# Redesigning a minibinder against a Caballeronia glebae cation-binding protein

The target, a cation-binding protein from Caballeronia glebae (possibly a single domain of it): MSTAQTPRPIDALDMLEADHRAIEQLFDAFERTERNDFERKNTLVQRACELLTIHAIVEEELLYPLAQNALAADRRVDVDEAYVEHFLMKTLIERFANLSAGEDGFDATFKVLRENAAHHIDEEETTLFPQVRKTPMDLVAIGAKMAARMAVLREHFAEAATAH

The 88-residue starting binder: SDDSDDPAYVEALLEIVKALARLANATDDPNVQEAAVRVIARNAKKSDFDIEEVFRANFADDEDLRSLAERLRPHFGPGYEERLRRAQ

Predicted starting complex, target first:
Amino acid sequence: MSTAQTPRPIDALDMLEADHRAIEQLFDAFERTERNDFERKNTLVQRACELLTIHAIVEEELLYPLAQNALAADRRVDVDEAYVEHFLMKTLIERFANLSAGEDGFDATFKVLRENAAHHIDEEETTLFPQVRKTPMDLVAIGAKMAARMAVLREHFAEAATAH
Amino acid sequence: SDDSDDPAYVEALLEIVKALARLANATDDPNVQEAAVRVIARNAKKSDFDIEEVFRANFADDEDLRSLAERLRPHFGPGYEERLRRAQ
């Protein structure tokens, strides 16, 4: 092995940050979409809602409970806020079940979702994730569990789409 | 952008503020309550809707309104206490 640094293994937070970049790309693509291109708007919103849903499930199952136990007491409120922000995003995601591009409120509802997701992402990357890295949590092992769980959830969404 | 006057944007904000207020009122966990208050405050500041009227319309119990409003007070400017007193 040369004296160059060997890249550290991908861990749970690397995977979550990659999801954050993918979510942001979907938000940016929506902003670039022509006002009356309803098919593309529906596709982008469905993809963003699916990614946010899978992302939130994985965080709530495999990261937040462990972070709640490992963080100092004065930092635990950051995890509670993340759960509340997930509740907010799930509320908005559910509204899209009865809302299609071109209808009143579609673009506005997605704007509110984007604004709150952007705040959530920023708080995680600037506050929560740095605090989690200071703990003794095995983020590589958690990342392996996250990868397996994400694969199962992605398959469930793909099966639901073809069953219709 | 200046979407604060867009009725559809205001409606979307009101829906999440109402959902978060119900969450804050339903839980016994003070950390979840405080987190909900912070998220409400952040979203309510994006528009000029009357937070006091929203709470009055969506809460039947004046004590629930007062408890939530007192937790929201540090997140709003000096005029919040005056608006709260007028609502009482």

The site was mostly helical, with a hydrophobic patch (target V84, F87, L88, L92 and V112) bordered by charged residues (D80, E81, E85, R95, K111 and E115). Binder helix 1 lay along the patch, while helix 2 faced its acidic edge. All structures and binding effects here are computed estimates, and only experiments could confirm them.

## Step 1: A8H+A35V+R42L+K46S

Binder A8 grazed target G105 and A108, and A35 rested on target D80, E81 and V84. R42 paired with target E81 and E85 and hydrogen-bonded to N116 and H119, while K46 paired with target E115.

The modelled interface deteriorated sharply. H8 reached target D104 and G105 and V35 kept alanine's partners, but L42 and S46 made no polar contacts. Losing the arginine's network was probably costly.

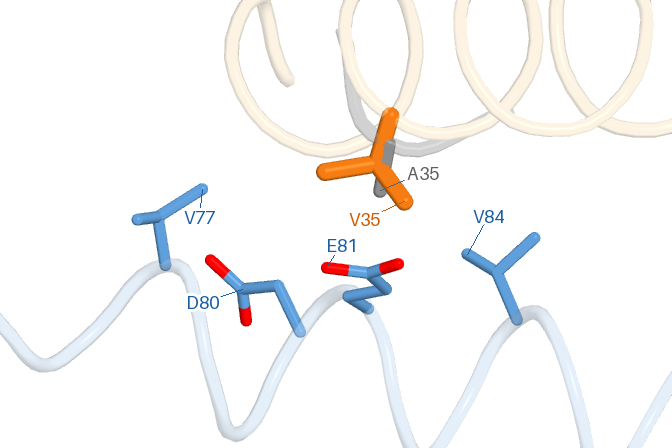
A35V beside target D80, E81 and V84, with the old side chain gray, the new one orange and target residues blue. In every panel, a dashed line is a polar contact in that particular model; a bond that most other predictions lack is treated as absent in the text.

## Step 2: A8E+A12V+L65T+G77Q

Binder A8 had only its faint contacts, A12 touched target V112, and binder L65 and G77 lay outside the interface.

This variant outperformed the start in silico and became the running best. V12 spread across target A108, T109 and V112, plausibly filling space that alanine left empty. E8 hydrogen-bonded to the backbone of target G105, although it sat near the like-charged D104. Their separate contributions were unresolved.

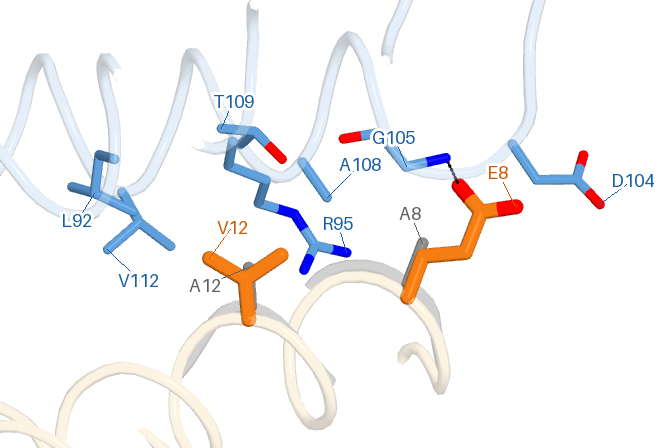
A12V and A8E with target D104, G105, A108, T109 and V112.

## Step 3: N25L+R38K+S47G

Binder R38 formed a salt bridge with target E81; N25 and S47 had no lasting target partners.

The combination was predicted to be helpful, and all three replacements were carried forward. K38 kept the bridge, while binder R42 lost target E81 and regained a hydrogen bond to N116 that had lapsed in step 2. These shifts did not clearly explain the gain.

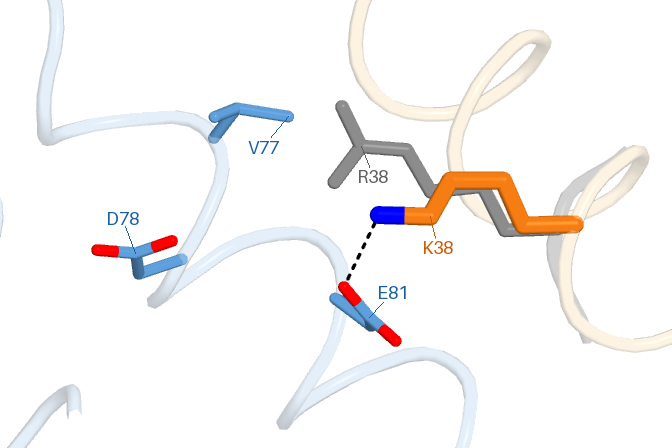
R38K near target V77, D78 and E81.

## Step 4: E15W+L20N+N31Y+V32N

Binder E15 paired with target R95, L20 lay against target F87 and L88, and N31 and V32 both touched target D80.

The result badly underperformed the running best in silico. W15 covered target T91, L92 and R95 but could not form the salt bridge, and N20 lost target L88. Y31 added target V77, while N32 made little contact. Removing a charge pair and putting an amide on the hydrophobic patch were both plausible causes.

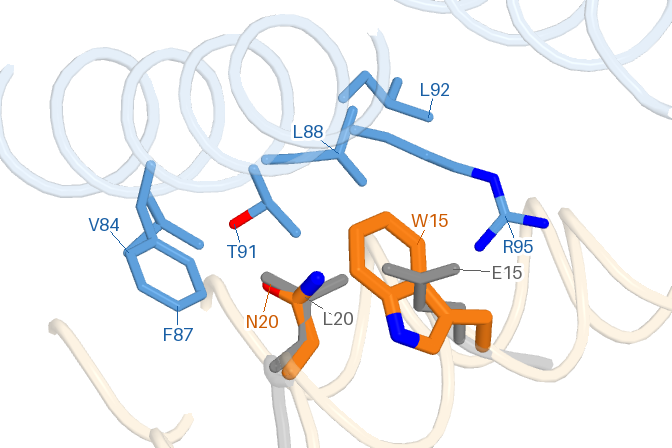
L20N and E15W facing target F87, L88, T91, L92 and R95.

## Step 5: D64Q+R71S+H75Y

These binder residues all sat in helix 4, with no stable target contact.

The replacements were predicted to be harmless but brought no gain, so the running best stayed. The new side chains also stayed clear of the target, which likely explained the indifference.

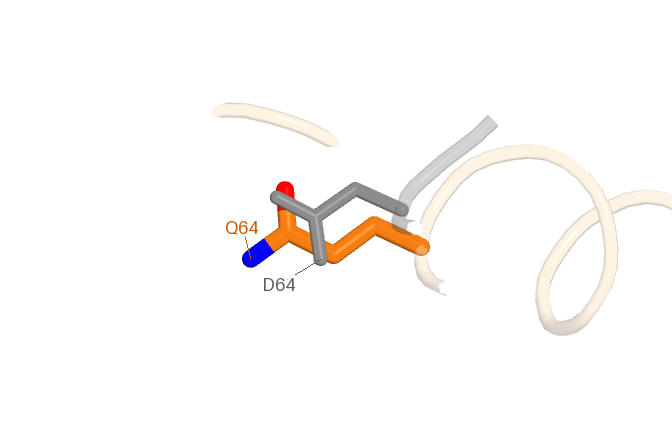
D64Q, with no target residue near enough to draw.

## Step 6: V12I+A35L+K38W

Binder V12 touched target A108, T109 and V112, A35 sat on target E81 and V84, and K38 paired with target E81.

Here the modelled interface deteriorated. I12 kept valine's partners, but L35 shifted toward target D80 and W38 found no partner. Binder E15 and L23 also lost target R95 and V84, respectively, suggesting that added bulk disturbed the fit.

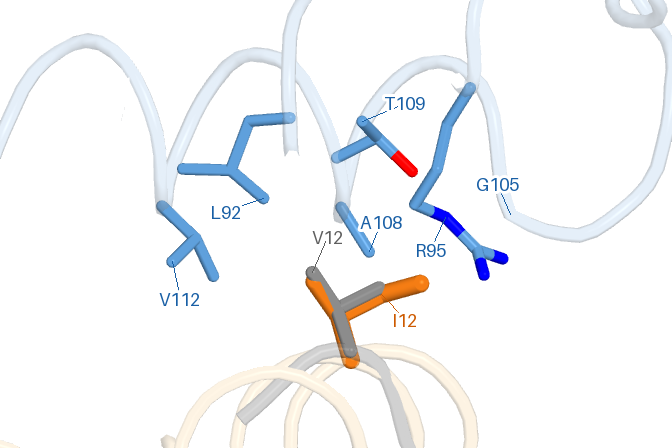
V12I against target A108, T109 and V112.

## Step 7: E8A+N31D+I51T+A57V

Binder E8 contacted target D104 and G105, and N31 touched target D80. I51 and A57, in helix 3, made no target contacts.

This set was predicted to be harmful. A8 lost the backbone hydrogen bond, D31 placed a negative charge beside target D80, and binder K38 lost its bridge to target E81. Repulsion at the acidic edge was a reasonable suspect, though changes within helix 3 could also have mattered.

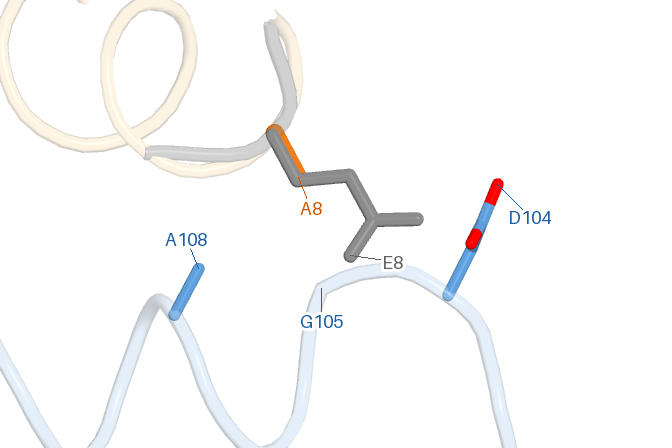
E8A near target D104, G105 and A108.

## Step 8: E8R+E11D+L13N

Binder E8 sat by target D104 and G105, E11 brushed target R95, and L13 leaned on target V112.

The variant underperformed in silico, even though R8 turned a like-charge pairing into a salt bridge with target D104. D11 lost contact, and N13 still touched target V112. A polar amide against that valine may have cost more than the bridge gave.

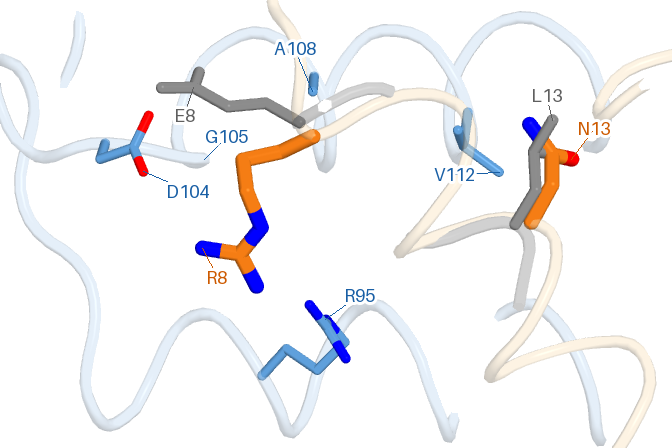
E8R and L13N with target D104, G105 and V112.

## Step 9: V39A+K46L+E53K

Binder V39 rested on target V84, K46 paired with target E115, and E53 was off the interface.

The modelled interface held level, and the running best was retained. A39 and L46 made only glancing contacts, and binder R42 lost its bridge to target E85. Either these interactions were dispensable or new ones compensated, such as binder N31's hydrogen bond to target D80.

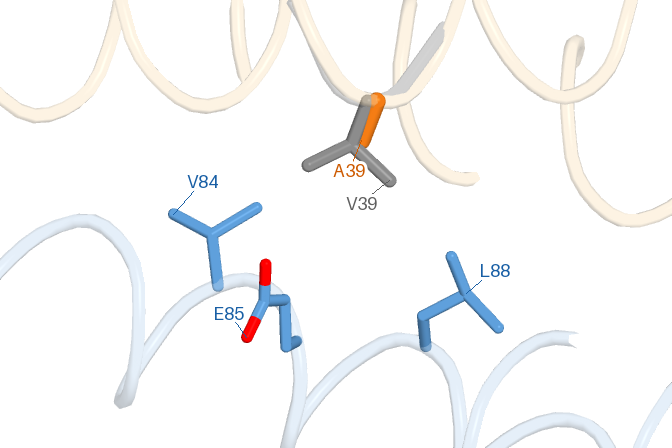
V39A beside target V84, E85 and L88.

## Step 10: E8D+L20F+N43D+K46H

Binder E8 hydrogen-bonded to target G105 and N43 to target N116. L20 lay on target F87 and L88, and K46 paired with target E115.

Together, the replacements were predicted to be harmful. D8 preserved glutamate's contacts, but D43 and H46 lost their polar bonds. F20 added target V84, while binder A19 came off target F87. Since step 9 tolerated losing K46, the bulky ring or the new acid at 43 seemed likelier causes.

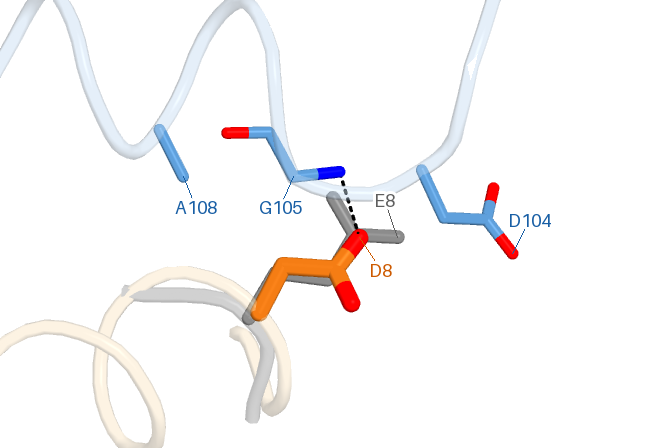
E8D next to target D104, G105 and A108.

## Step 11: E8N+V12S+I16L+K46R

Binder E8 bonded to target G105, V12 covered target A108, T109 and V112, I16 touched target L88 and L92, and K46 paired with target E115.

The design underperformed in silico. S12 traded valine's packing for a hydrogen bond to target T109, probably a poor exchange. L16 kept isoleucine's partners, N8 and R46 touched the target without their predecessors' polar bonds, and binder E15 lost target R95.

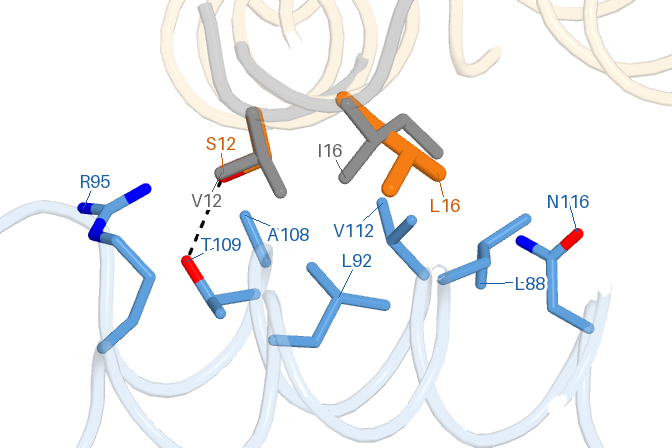
V12S and I16L with target L88, L92, A108, T109 and V112.

## Step 12: E11D+V39I+K46R

Binder E11 skimmed target R95, V39 touched target V84, and K46 bridged to target E115.

These conservative replacements were predicted to be harmless, without displacing the running best. D11 made no contact, I39 added target E85, and R46 kept the bridge. That made E11D and K46R less likely explanations for steps 8 and 11.

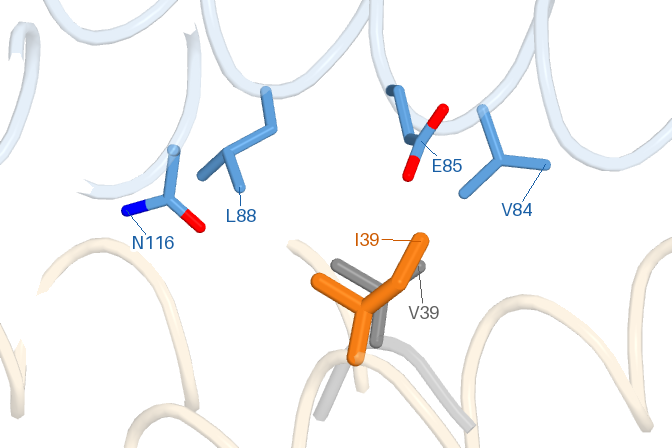
V39I by target V84, E85 and L88.

## Step 13: E8N+V12W+N43L

Binder E8 and N43 hydrogen-bonded to target G105 and N116, respectively, and V12 nestled against target A108, T109 and V112.

A large deterioration of the modelled interface followed. W12 reached target R95, G105, A108 and T109 but left V112, and both original hydrogen bonds disappeared. Binder E15 lost target R95 and L20 lost target L88, so the tryptophan may have wedged helix 1 out of place despite its own new contacts.

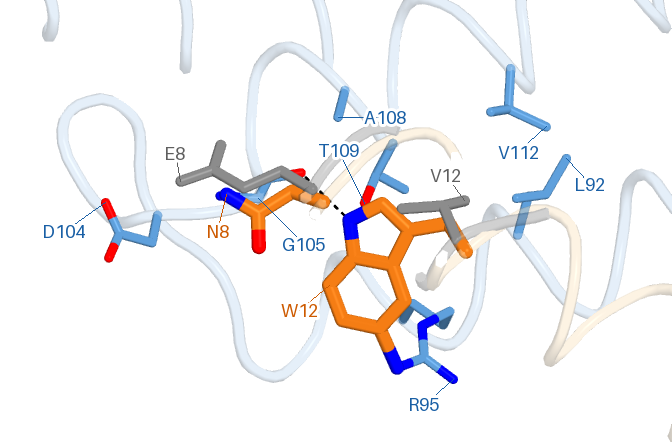
V12W and E8N among target R95, G105, A108, T109 and V112.

## Step 14: V12L+I16L+R42Q

Binder V12 sat on target A108, T109 and V112, and I16 on target L88 and L92. R42 engaged target E85, N116 and H119.

In silico, this variant underperformed. L12 left target A108 and reached L92 and R95, L16 added target T91, and Q42 retained only target H119. Altered helix 1 packing or the shrunken polar network could have been responsible.

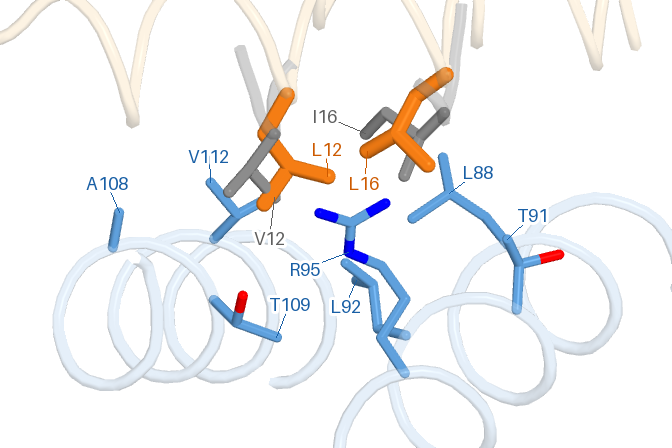
V12L and I16L against target L88, T91, L92, R95, T109 and V112.

## Step 15: E8A+A35G+D48N

Binder E8 contacted target D104 and G105, A35 touched target E81 and V84, and loop residue D48 had no target partner.

The modelled interface was essentially unchanged, so the running best stood. A8 and G35 only grazed the target. Glutamate at 8 therefore looked dispensable, which pointed toward A12V in step 2 and away from E8A in step 7.

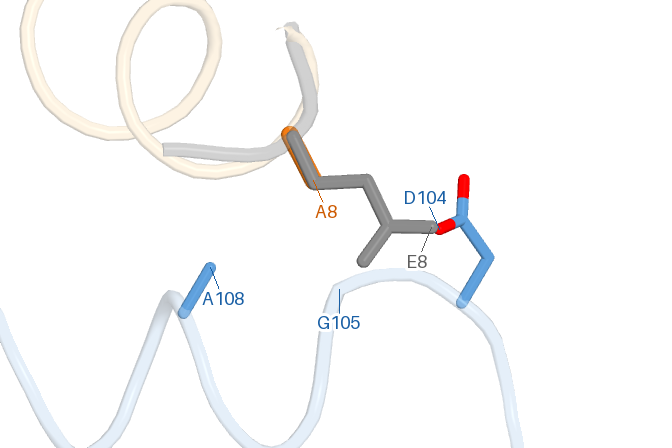
E8A alongside target D104, G105 and A108.

## Step 16: Y9I+L20I+A35F+A36F

Binder Y9 lay across target K111, V112 and E115, hydrogen-bonding to the last. L20 touched target F87 and L88, A35 touched target E81 and V84, and A36 just reached V84.

The combination was predicted to be harmful. I9 lost target V112 and E115, while I20 kept leucine's partners. F35 shifted toward target V77 and F36 pressed on V84. Binder A19 and L23 both lost contacts, hinting that the rings crowded the interface, although removing tyrosine may also have hurt.

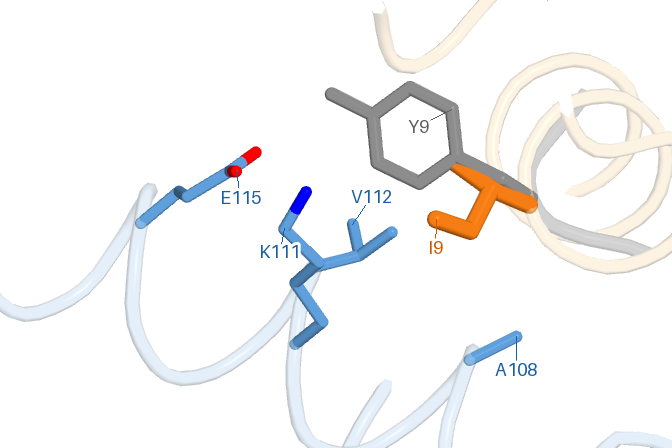
Y9I with target A108, K111, V112 and E115.

## Step 17: V12L+E15W+R42E+N43L

Binder V12 packed against target A108, T109 and V112, and E15 paired with target R95. R42 and N43 supplied polar bonds around target E85, N116 and H119.

The variant underperformed severely in silico, and no reliable binding arrangement emerged, so new contacts could not be assigned. Placing glutamate near target E85 while removing polar partners from both helices was a plausible cause.

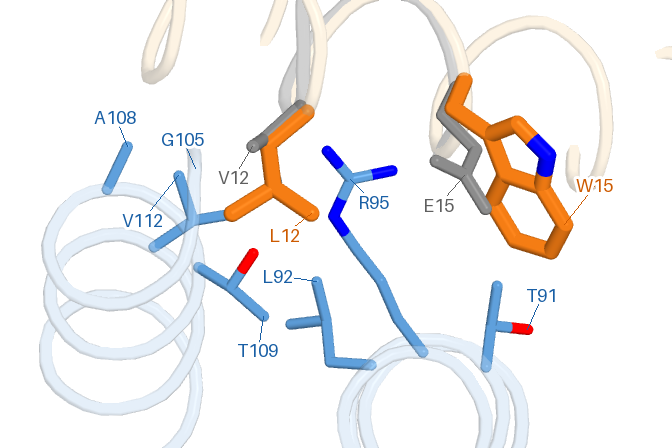
V12L and E15W laid onto the earlier design's pose, near target L92, R95, T109 and V112.

## Step 18: E8A+L23R+R73E

Binder E8 bonded to target G105, L23 touched target V84 and F87, and R73 had no target contact.

This set was predicted to be harmless, with no advantage over the running best. A8 again made little contact. R23 lost target V84 but stayed on F87, perhaps because arginine's long aliphatic stem could partly stand in for leucine.

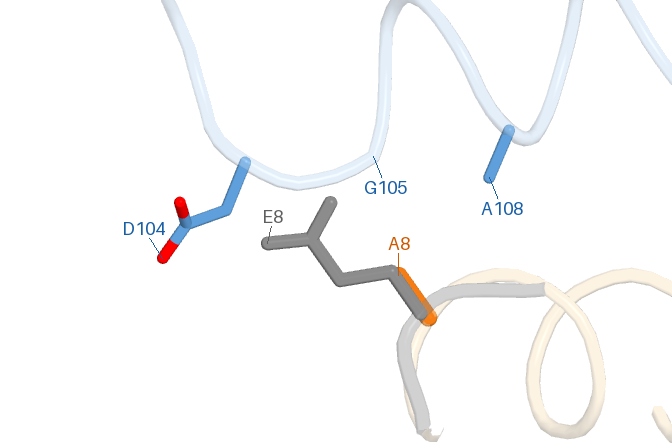
E8A beside target D104, G105 and A108.

## The resulting design

The best design came from step 3 and carried A8E+A12V+N25L+R38K+S47G+L65T+G77Q. It outperformed the start in silico, with a confidently predicted interface.

Its sequence: SDDSDDPEYVEVLLEIVKALARLALATDDPNVQEAAVKVIARNAKKGDFDIEEVFRANFADDEDTRSLAERLRPHFQPGYEERLRRAQ

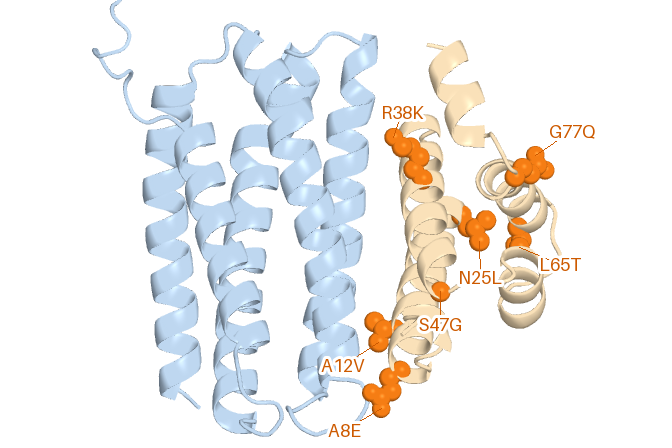
The whole final complex, with the target pale blue, the binder pale orange and side chains differing from the start as orange spheres.

## What this target wants

Every replacement was tested alongside others, so these preferences are inferences. The predictions favored medium-sized hydrophobic residues along binder helix 1: V12 against target A108, T109 and V112, L13 on V112, I16 on L88 and L92, and L20 on F87 and L88. Variants with serine, isoleucine, leucine or tryptophan at 12 all fell short of valine.

Around that core, they favored keeping binder Y9 against target E115, E15 paired with target R95, and a positive residue at 38 facing target E81. Binder R42 and N43 suited the polar area around target N116 and H119, and position 35 did best with alanine or glycine. Binder positions 8, 23, 39 and 46 tolerated some change.

The predictions argued against polar side chains in the middle of the hydrophobic patch, extra acids facing target D80, E81 and E85, and bulky residues that gained contacts at their neighbours' expense.